Researcher: The surface this nanobody covers is a strand and a neighbouring helix on an anti-sigma factor antagonist from Micromonospora.

The target sequence is: MHTKPGQLLSTSVADLRITLTNIGGHLLRVSVAGEVDFATSDELRAALDAVLADLTGTPVEVDLAEVPFLDSSGVHALLDAYAGAADRDCRLVVANAQPVVRRVLEITGVLALLGLAPAGR

The starting binder is: QVQLVESGGGLVRPGGSLRLSCAASGSIFRKYAMGWYRQAPGKQRELVARIDRGGSTEYADSVKGRFTISRDNAKNAVYLQMNSLKPEDTAVYYCNALRGVGAVIDYWGQGTQVTVSS

The predicted pose of the binder on its target:
């Protein structure tokens, strides 16, 4: 039996997993899985930078459905990605935050910038 | 745009052969390791074969000697030659692109059905 290490333990390791989905050819969904804290926020930023490096003018949705925890370092990583997306004419939004994460995003103002923007034309 | 497109699936009898193809955008192909995963009904998705940018390969034990992964850099494509197919190989086969930048980034194709049946 050649079971690879970490097959069923990927959720117990602090590493983030990023999954890309092209929605209708018009939107790139970037699904994040794992906790975003001091130990992983640089990994999140590097991953978003790597994704954005291949885009121009493509709307990006950062899907937080599988992020059970996000702190201030995670907020900074998202804000840095927002700025990087803007440099490439890409609108970046966040979506599907769990209740605890959503509250952090609301308190810090990130949801107002990146969430349900009233005039996002 | 970022795309992975699989083709080549179908119905084949035991002992037969199929060749799966996955076309990728050039940016994905140059930056990502490429691979094939499969998922049978009621089972977890499992690795079948992977080929990194340098051509080094890895195979699941269940397919060694029967399946061959290869890449064609000129066509931005990766292939899975499947020989001596068995009913146990029946699954949806997914092309996958994988990259590490600290975090693990992956992209999945839509999948192609392979059915091995009498």
């Amino acid at each position: 039996m050649h079971t690879k290490p970490g097959q069923l333990l990927s959720t117990s390791v602090a590493d983030l997993r990023i999954t890309l989905t092209n929605i209708g050819g018009h939107l790139l969904r970037v699904s994040v899985a794992g906790e975003v804290d001091f130990a992983t926020s640089d990994e999140l930023r590097a991953a978003l930078d790597a994704v954005l490096a291949d885009l121009t003018g493509t709307p990006v949705e950062v899907d937080l459905a599988e992020v059970p925890f996000l702190d201030s370092s995670g907020v900074h990583a998202l804000l840095d990605a927002y700025a990087g997306a803007a440099d490439r004419d890409c609108r970046l939004v966040v979506a599907n935050a769990q209740p605890v994460v959503r509250r952090v995003l609301e308190i810090t103002g990130v949801l107002a910038l990146l969430g349900l923007a009233p005039a996002g034309r | 745009q970022v795309q992975l497109v699989e083709s080549g699936g179908g119905l084949v009898r035991p002992g037969g052969s199929l060749r799966l193809s996955c076309a990728a955008s050039g940016s994905i192909f140059r930056k990502y390791a490429m691979g094939w995963y499969r998922q049978a009904p009621g089972k977890q998705r499992e690795l079948v074969a992977r080929i990194d940018r340098g051509g080094s390969t890895e195979y699941a034990d269940s397919v060694k000697g029967r399946f061959t992964i290869s890449r064609d850099n000129a066509k931005n494509a990766v292939y899975l030659q499947m020989n001596s197919l068995k009913p146990e190989d029946t699954a949806v086969y997914y092309c996958n692109a994988l990259r590490g930048v600290g975090a693990v980034i992956d992209y999945w194709g839509q999948g192609t059905q392979v059915t091995v049946s009498s």

Numbering is sequential along each chain, with no antibody scheme. How do the two meet?

Modeller: Structures and outcomes here are all predictions, with no measurements behind them. In the binder's CDR3 loop, Val104 and Asp106 form backbone hydrogen bonds with the target strand at Leu16, Ile18 and Leu20. Binder Val101 and Lys31 reach the helix.

Researcher: Would Y107F strengthen the binder's grip?

Modeller: Yes, predicted binding strengthens. In CDR3, Tyr107 rests against target Leu20, while phenylalanine also reaches Thr21 and Asn22. Losing the hydroxyl may suit the nonpolar surface of Leu20. This candidate becomes the template, the best design so far, on which further changes are made.

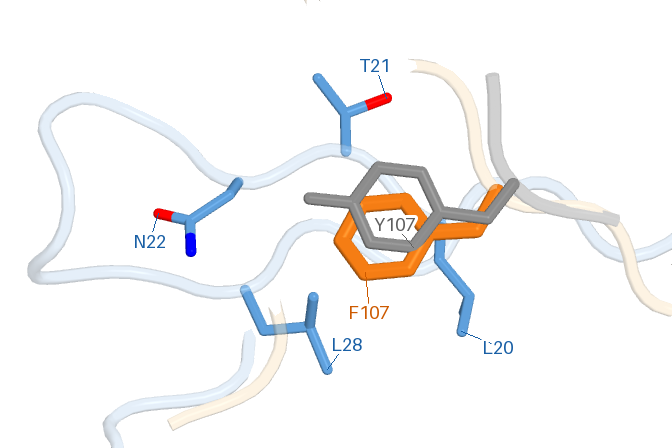
Y107F beside target Leu20, Thr21, Asn22 and Leu28, with the old side chain gray, the new one orange and target residues blue. Dashes in these pictures mark polar contacts in a single prediction; the description keeps to bonds found in a majority of the models.

Researcher: Is G100I tolerated without loss of affinity?

Modeller: Yes, predicted affinity is about the same. Neither residue makes a lasting target contact from this CDR3 position, although binder Val101 trades target Ala47 for Ala46. The template keeps glycine.

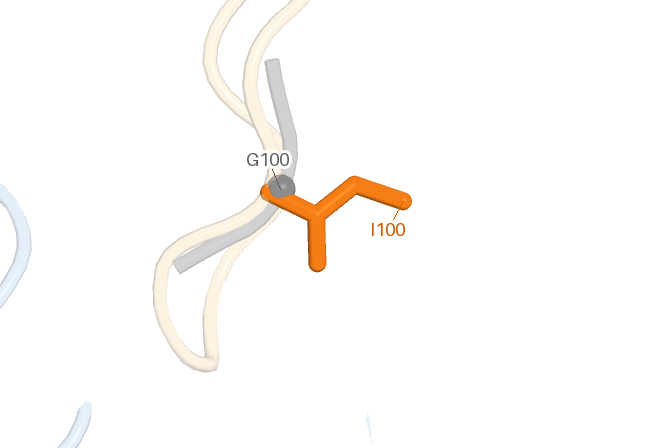
G100I, with no target residue near enough to draw.

Researcher: Summarise the binding consequence of K31L.

Modeller: Reduced binding is predicted. Lys31, in CDR1, forms a salt bridge with target Asp54. Uncharged leucine finds no stable contact to replace it, which probably explains the loss. Lysine stays.

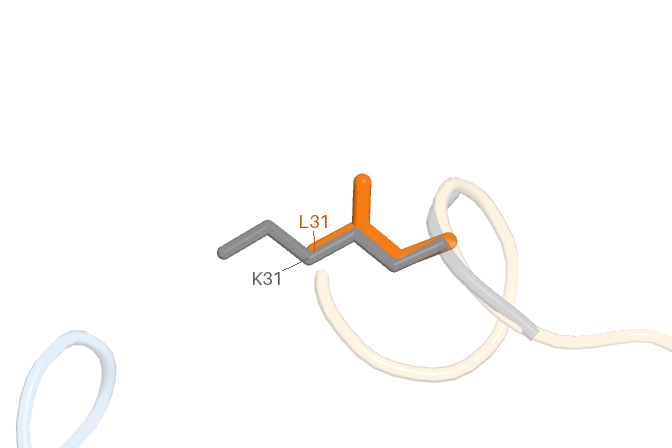
K31L, with the old binder laid onto the new pose and no target residue near enough to draw.

Researcher: What consequence does F107W have?

Modeller: Modelled binding becomes weaker. Tryptophan keeps target Leu20 and Asn22 and exchanges Thr21 for Leu28. Its larger ring may fit less comfortably, and the template keeps phenylalanine.

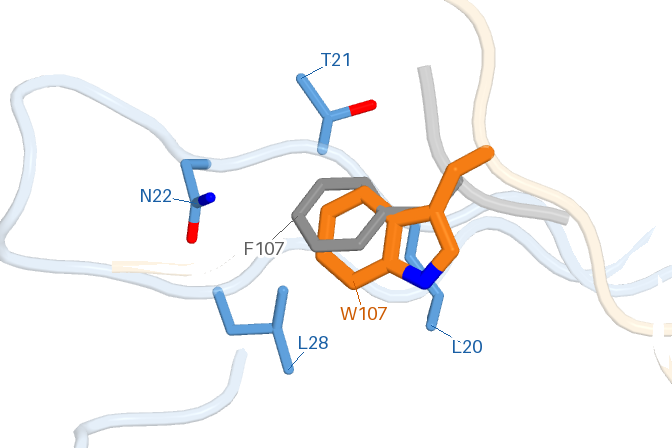
F107W beside target Leu20, Thr21, Asn22 and Leu28.

Researcher: What is the net effect of R99Y, V101Y and D106I together?

Modeller: A large predicted loss, with no reliable placement of the binder. In the template's CDR3, Arg99 grazes target Ala50 and Val101 lies against Ala47. Binder Asp106 forms a salt bridge with target Arg17 and a hydrogen bond to Thr19. An isoleucine side chain can make neither, and the tyrosines might crowd the helix, but the blame cannot be divided. None is kept.

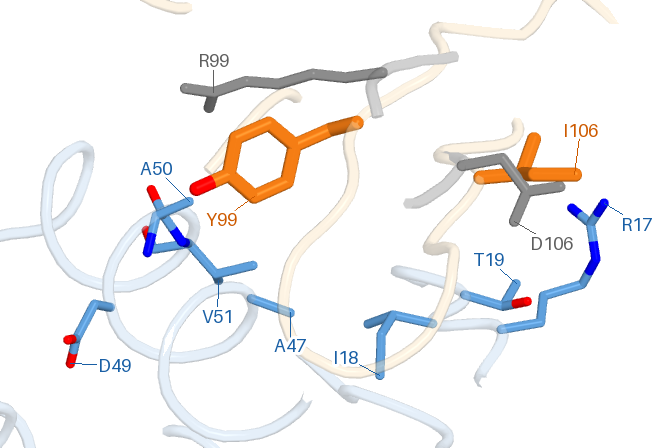
D106I and R99Y laid onto the earlier pose, near target Arg17, Thr19, Ala47 and Ala50.

Researcher: Would F107L tighten the grip?

Modeller: Yes, computed binding is stronger, and this becomes the template. Leucine retains only the contact with target Leu20, giving up Thr21 and Asn22, so the contacts alone don't explain the gain. Since phenylalanine beats both tyrosine and tryptophan, a smaller nonpolar side chain seems to suit this spot.

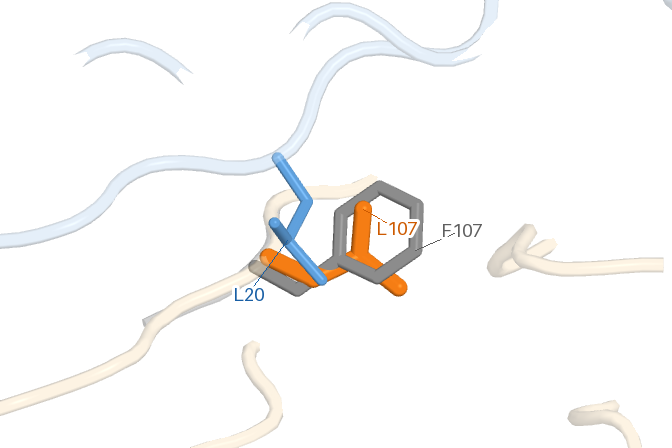
F107L beside target Leu20, with the old binder laid onto the new pose.

Researcher: Are V104I, D106E and L107Y tolerated together?

Modeller: No, much predicted affinity is lost, and the pose shifts. Binder positions 104 and 106 keep their backbone bonds and their contacts with target Arg17, but Glu106 lacks the hydrogen bond to Thr19. Binder Tyr107 touches target Leu28 as well as Leu20. Tyrosine's earlier showing makes it a suspect, though this candidate doesn't isolate it. The template stands.

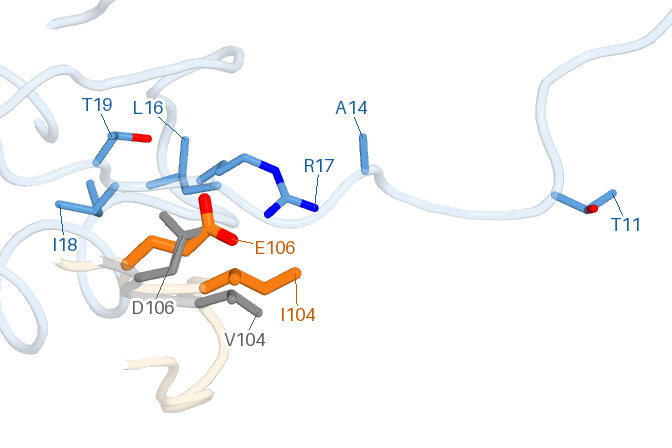
V104I and D106E beside target Leu16, Arg17, Ile18 and Thr19.

Researcher: Sum up what K31N, R99I and A103L do to binding.

Modeller: Predicted binding is greatly reduced, and no dependable pose emerges. The changes remove the charge that pairs with target Asp54, replace the arginine near target Ala50, and enlarge a CDR3 alanine nestled against target Leu16 and Glu43. Lost attraction and crowding could both contribute. All are dropped.

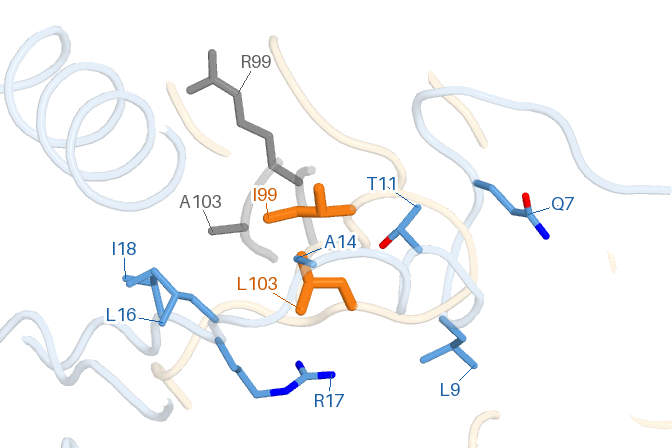
A103L and R99I laid onto the earlier pose, near target residues including Ala14, Leu16 and Ile18.

Researcher: What does A103G do?

Modeller: Binding is expected to become far weaker, with the binder's position uncertain. Glycine removes the methyl group from a residue that sits against target Leu16 and Glu43, and it may also loosen the backbone just before the paired strand. Alanine stays.

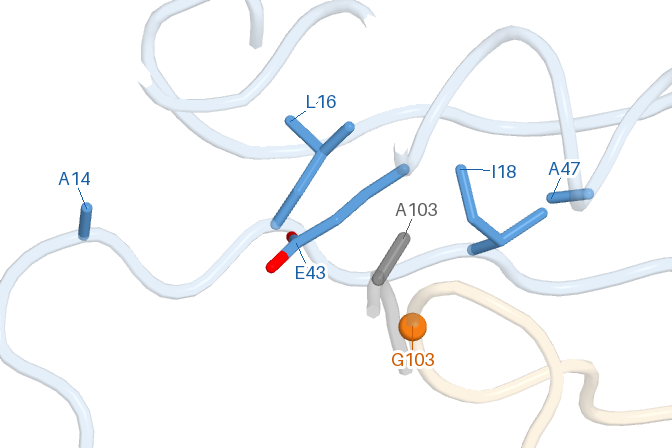
A103G beside target Ala14, Leu16, Ile18, Glu43 and Ala47.

Researcher: What is the net effect of Y32D?

Modeller: A large loss in computed binding. Tyr32, in CDR1, only brushes target Leu20, and aspartate holds no lasting contact. The pose shifts: binder Gln1 and Ser27 gain hydrogen bonds to target Asp54, while binder Lys31 loses its salt bridge and Val101 leaves target Ala47. A negative charge beside Lys31 may disturb its pairing, or the ring may support the loops. Tyrosine stays.

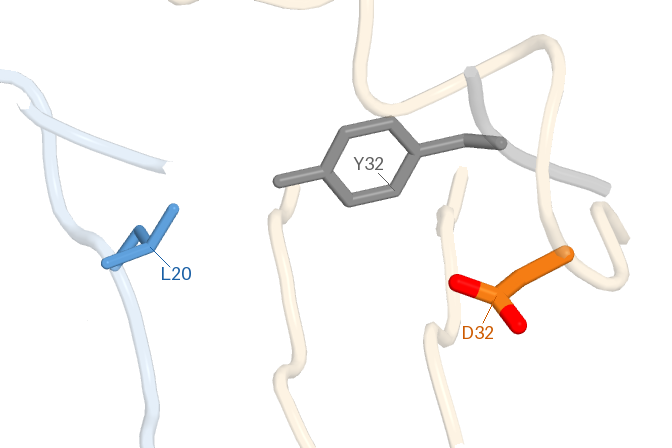
Y32D beside target Leu20.

Researcher: Would R50L, E58Q and R99D strengthen the grip?

Modeller: No, the predicted grip is far weaker, with no trustworthy pose. In the template's CDR2, Arg50 leans on target Leu8 and Glu58 has no regular partner, while CDR3's Arg99 skims target Ala50. Losing two arginines may be unfavorable against an acidic helix, but no single change can be blamed. The template is unchanged.

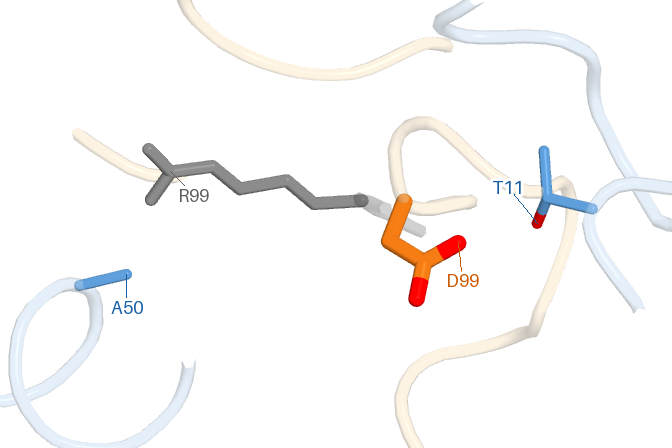
R99D laid onto the earlier pose, with target Thr11 and Ala50.

Researcher: Is E58Y tolerated without loss of affinity?

Modeller: No, predicted affinity falls. Neither side chain engages the target consistently from this CDR2 position, so the contacts don't explain it. Glutamate stays.

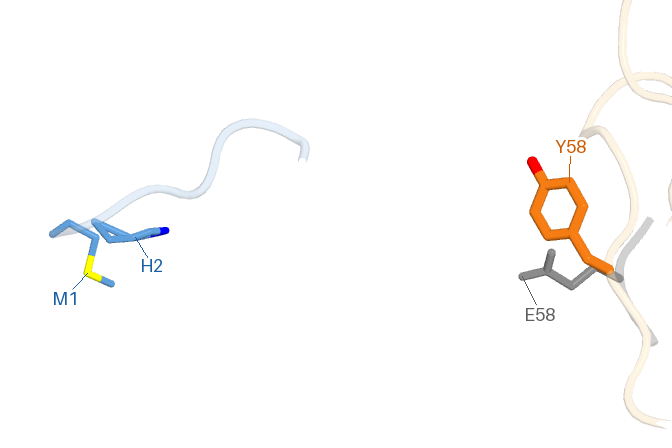
E58Y with target Met1 and His2.

Researcher: Summarise the consequence of S27F.

Modeller: Modelled binding is reduced. Ser27, in CDR1, hardly reaches target Asp54. With phenylalanine the pose shifts, binder Phe27 and Ile28 press against Asp54, and binder Gln1 hydrogen-bonds to target Asn22. However, the Lys31 salt bridge disappears, and nonpolar neighbours are probably a poor substitute around a charged group. Serine stays.

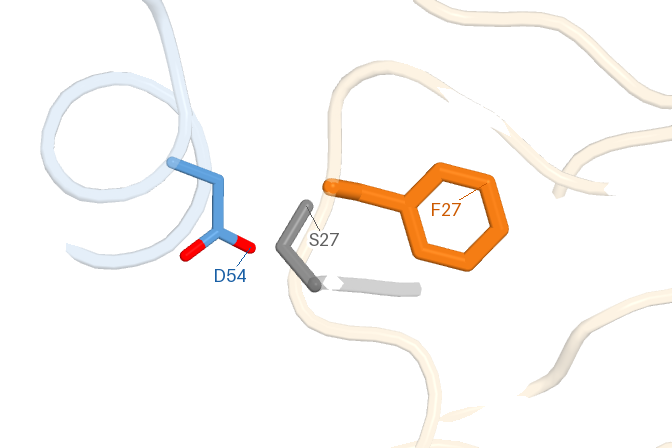
S27F beside target Asp54.

Researcher: What consequence does D106G have?

Modeller: Predicted binding becomes far weaker, and the binder cannot be placed with confidence. Glycine has no side chain to offer target Arg17 or Thr19, and its flexibility may undermine the backbone pairing with Ile18 and Leu20. The change is not kept.

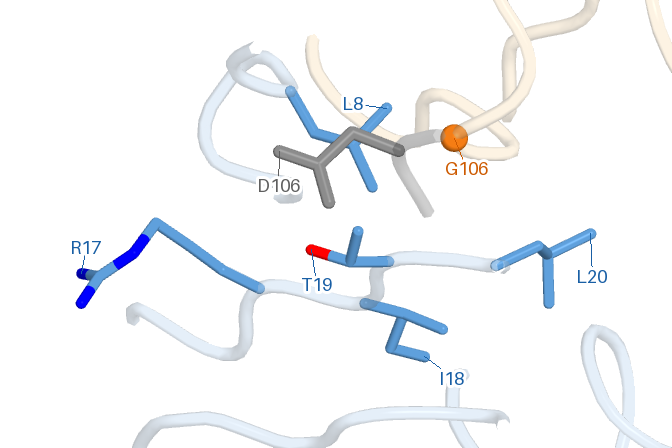
D106G with target Leu8, Arg17, Ile18, Thr19 and Leu20.

Researcher: What is the net effect of L98D, V104Y and D106E?

Modeller: A net gain in predicted binding, making this the template. In CDR3, Asp98 gives up leucine's faint contact with target Leu9. Binder Tyr104 keeps valine's backbone bonds and its contact with target Arg17, where an aromatic ring could interact well with the positive charge. Binder Glu106 keeps the salt bridge and backbone bonds but loses target Thr19. The contacts single out no cause, and D106E also appears in a much poorer candidate, so the credit belongs to the combination.

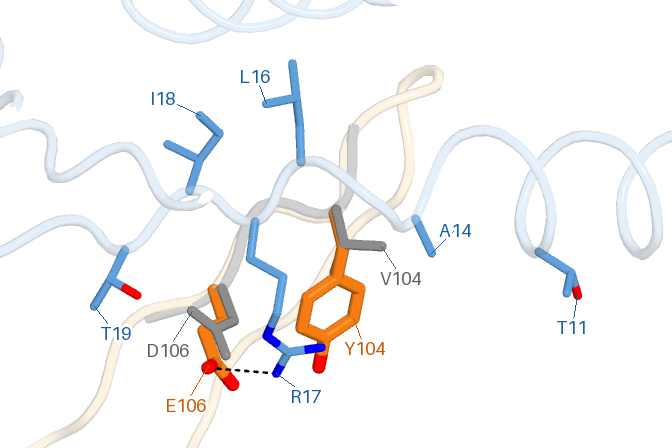
V104Y and D106E beside target Leu16, Arg17, Ile18 and Thr19.

Researcher: Would G102L strengthen the grip?

Modeller: No, it greatly weakens predicted binding and leaves the pose unresolved. Gly102, in CDR3, lightly touches target Glu43. Leucine may not fit there, or the loop may need a bend that glycine adopts easily. Glycine stays.

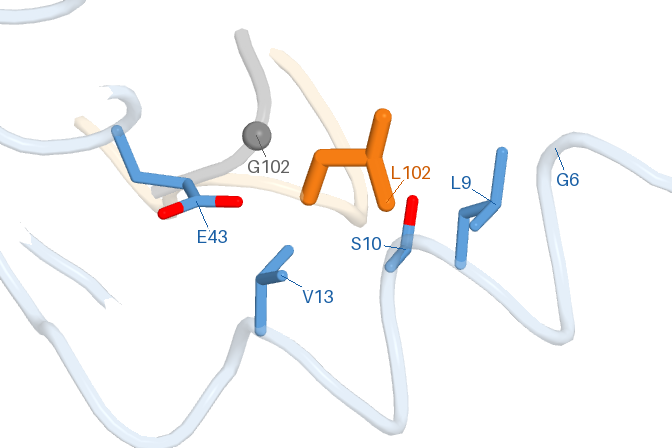
G102L laid onto the earlier pose, near target Gly6, Leu9, Ser10, Val13 and Glu43.

Researcher: Which design is best overall?

Modeller: The one carrying L98D, V104Y, D106E and Y107L relative to the start. It is predicted to bind far better than the starting binder, and its interface is modelled with confidence.

Its sequence is: QVQLVESGGGLVRPGGSLRLSCAASGSIFRKYAMGWYRQAPGKQRELVARIDRGGSTEYADSVKGRFTISRDNAKNAVYLQMNSLKPEDTAVYYCNADRGVGAYIELWGQGTQVTVSS

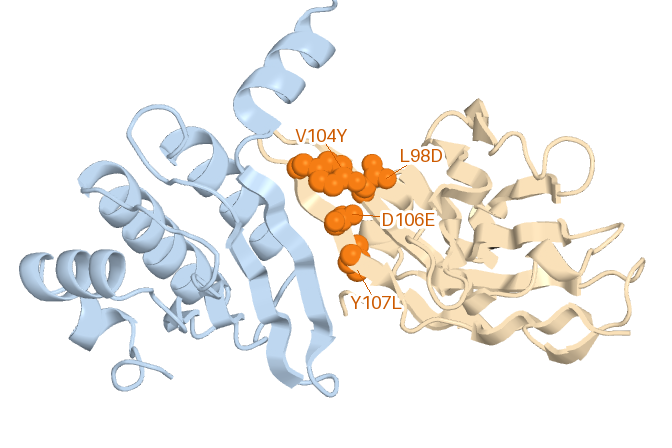
The final complex, with the target pale blue, the binder pale orange and side chains that differ from the start as orange spheres.

Researcher: What does this target want from a binder?

Modeller: The predictions favor a CDR3 whose backbone, at positions 104 and 106, pairs with target Leu16, Ile18 and Leu20. Target Arg17 takes an acidic partner at binder 106 and packing from 104, with glutamate and tyrosine faring best in combination with Asp98. Nonpolar contacts surround this pairing: binder Ile105 against target Ile18, Leu20 and Ala47, Val101 against the helix, Ala103 against target Leu16, and a leucine at 107, in preference to a ring, against target Leu20. At the edges, binder Val2 meets target Asn22 and Leu28, and Lys31 supplies a positive charge for target Asp54.

The predictions disfavor glycine at binder 103 or 106, a bulky leucine at 102, and CDR1 changes that cost the Lys31 salt bridge, even when they bring new contacts.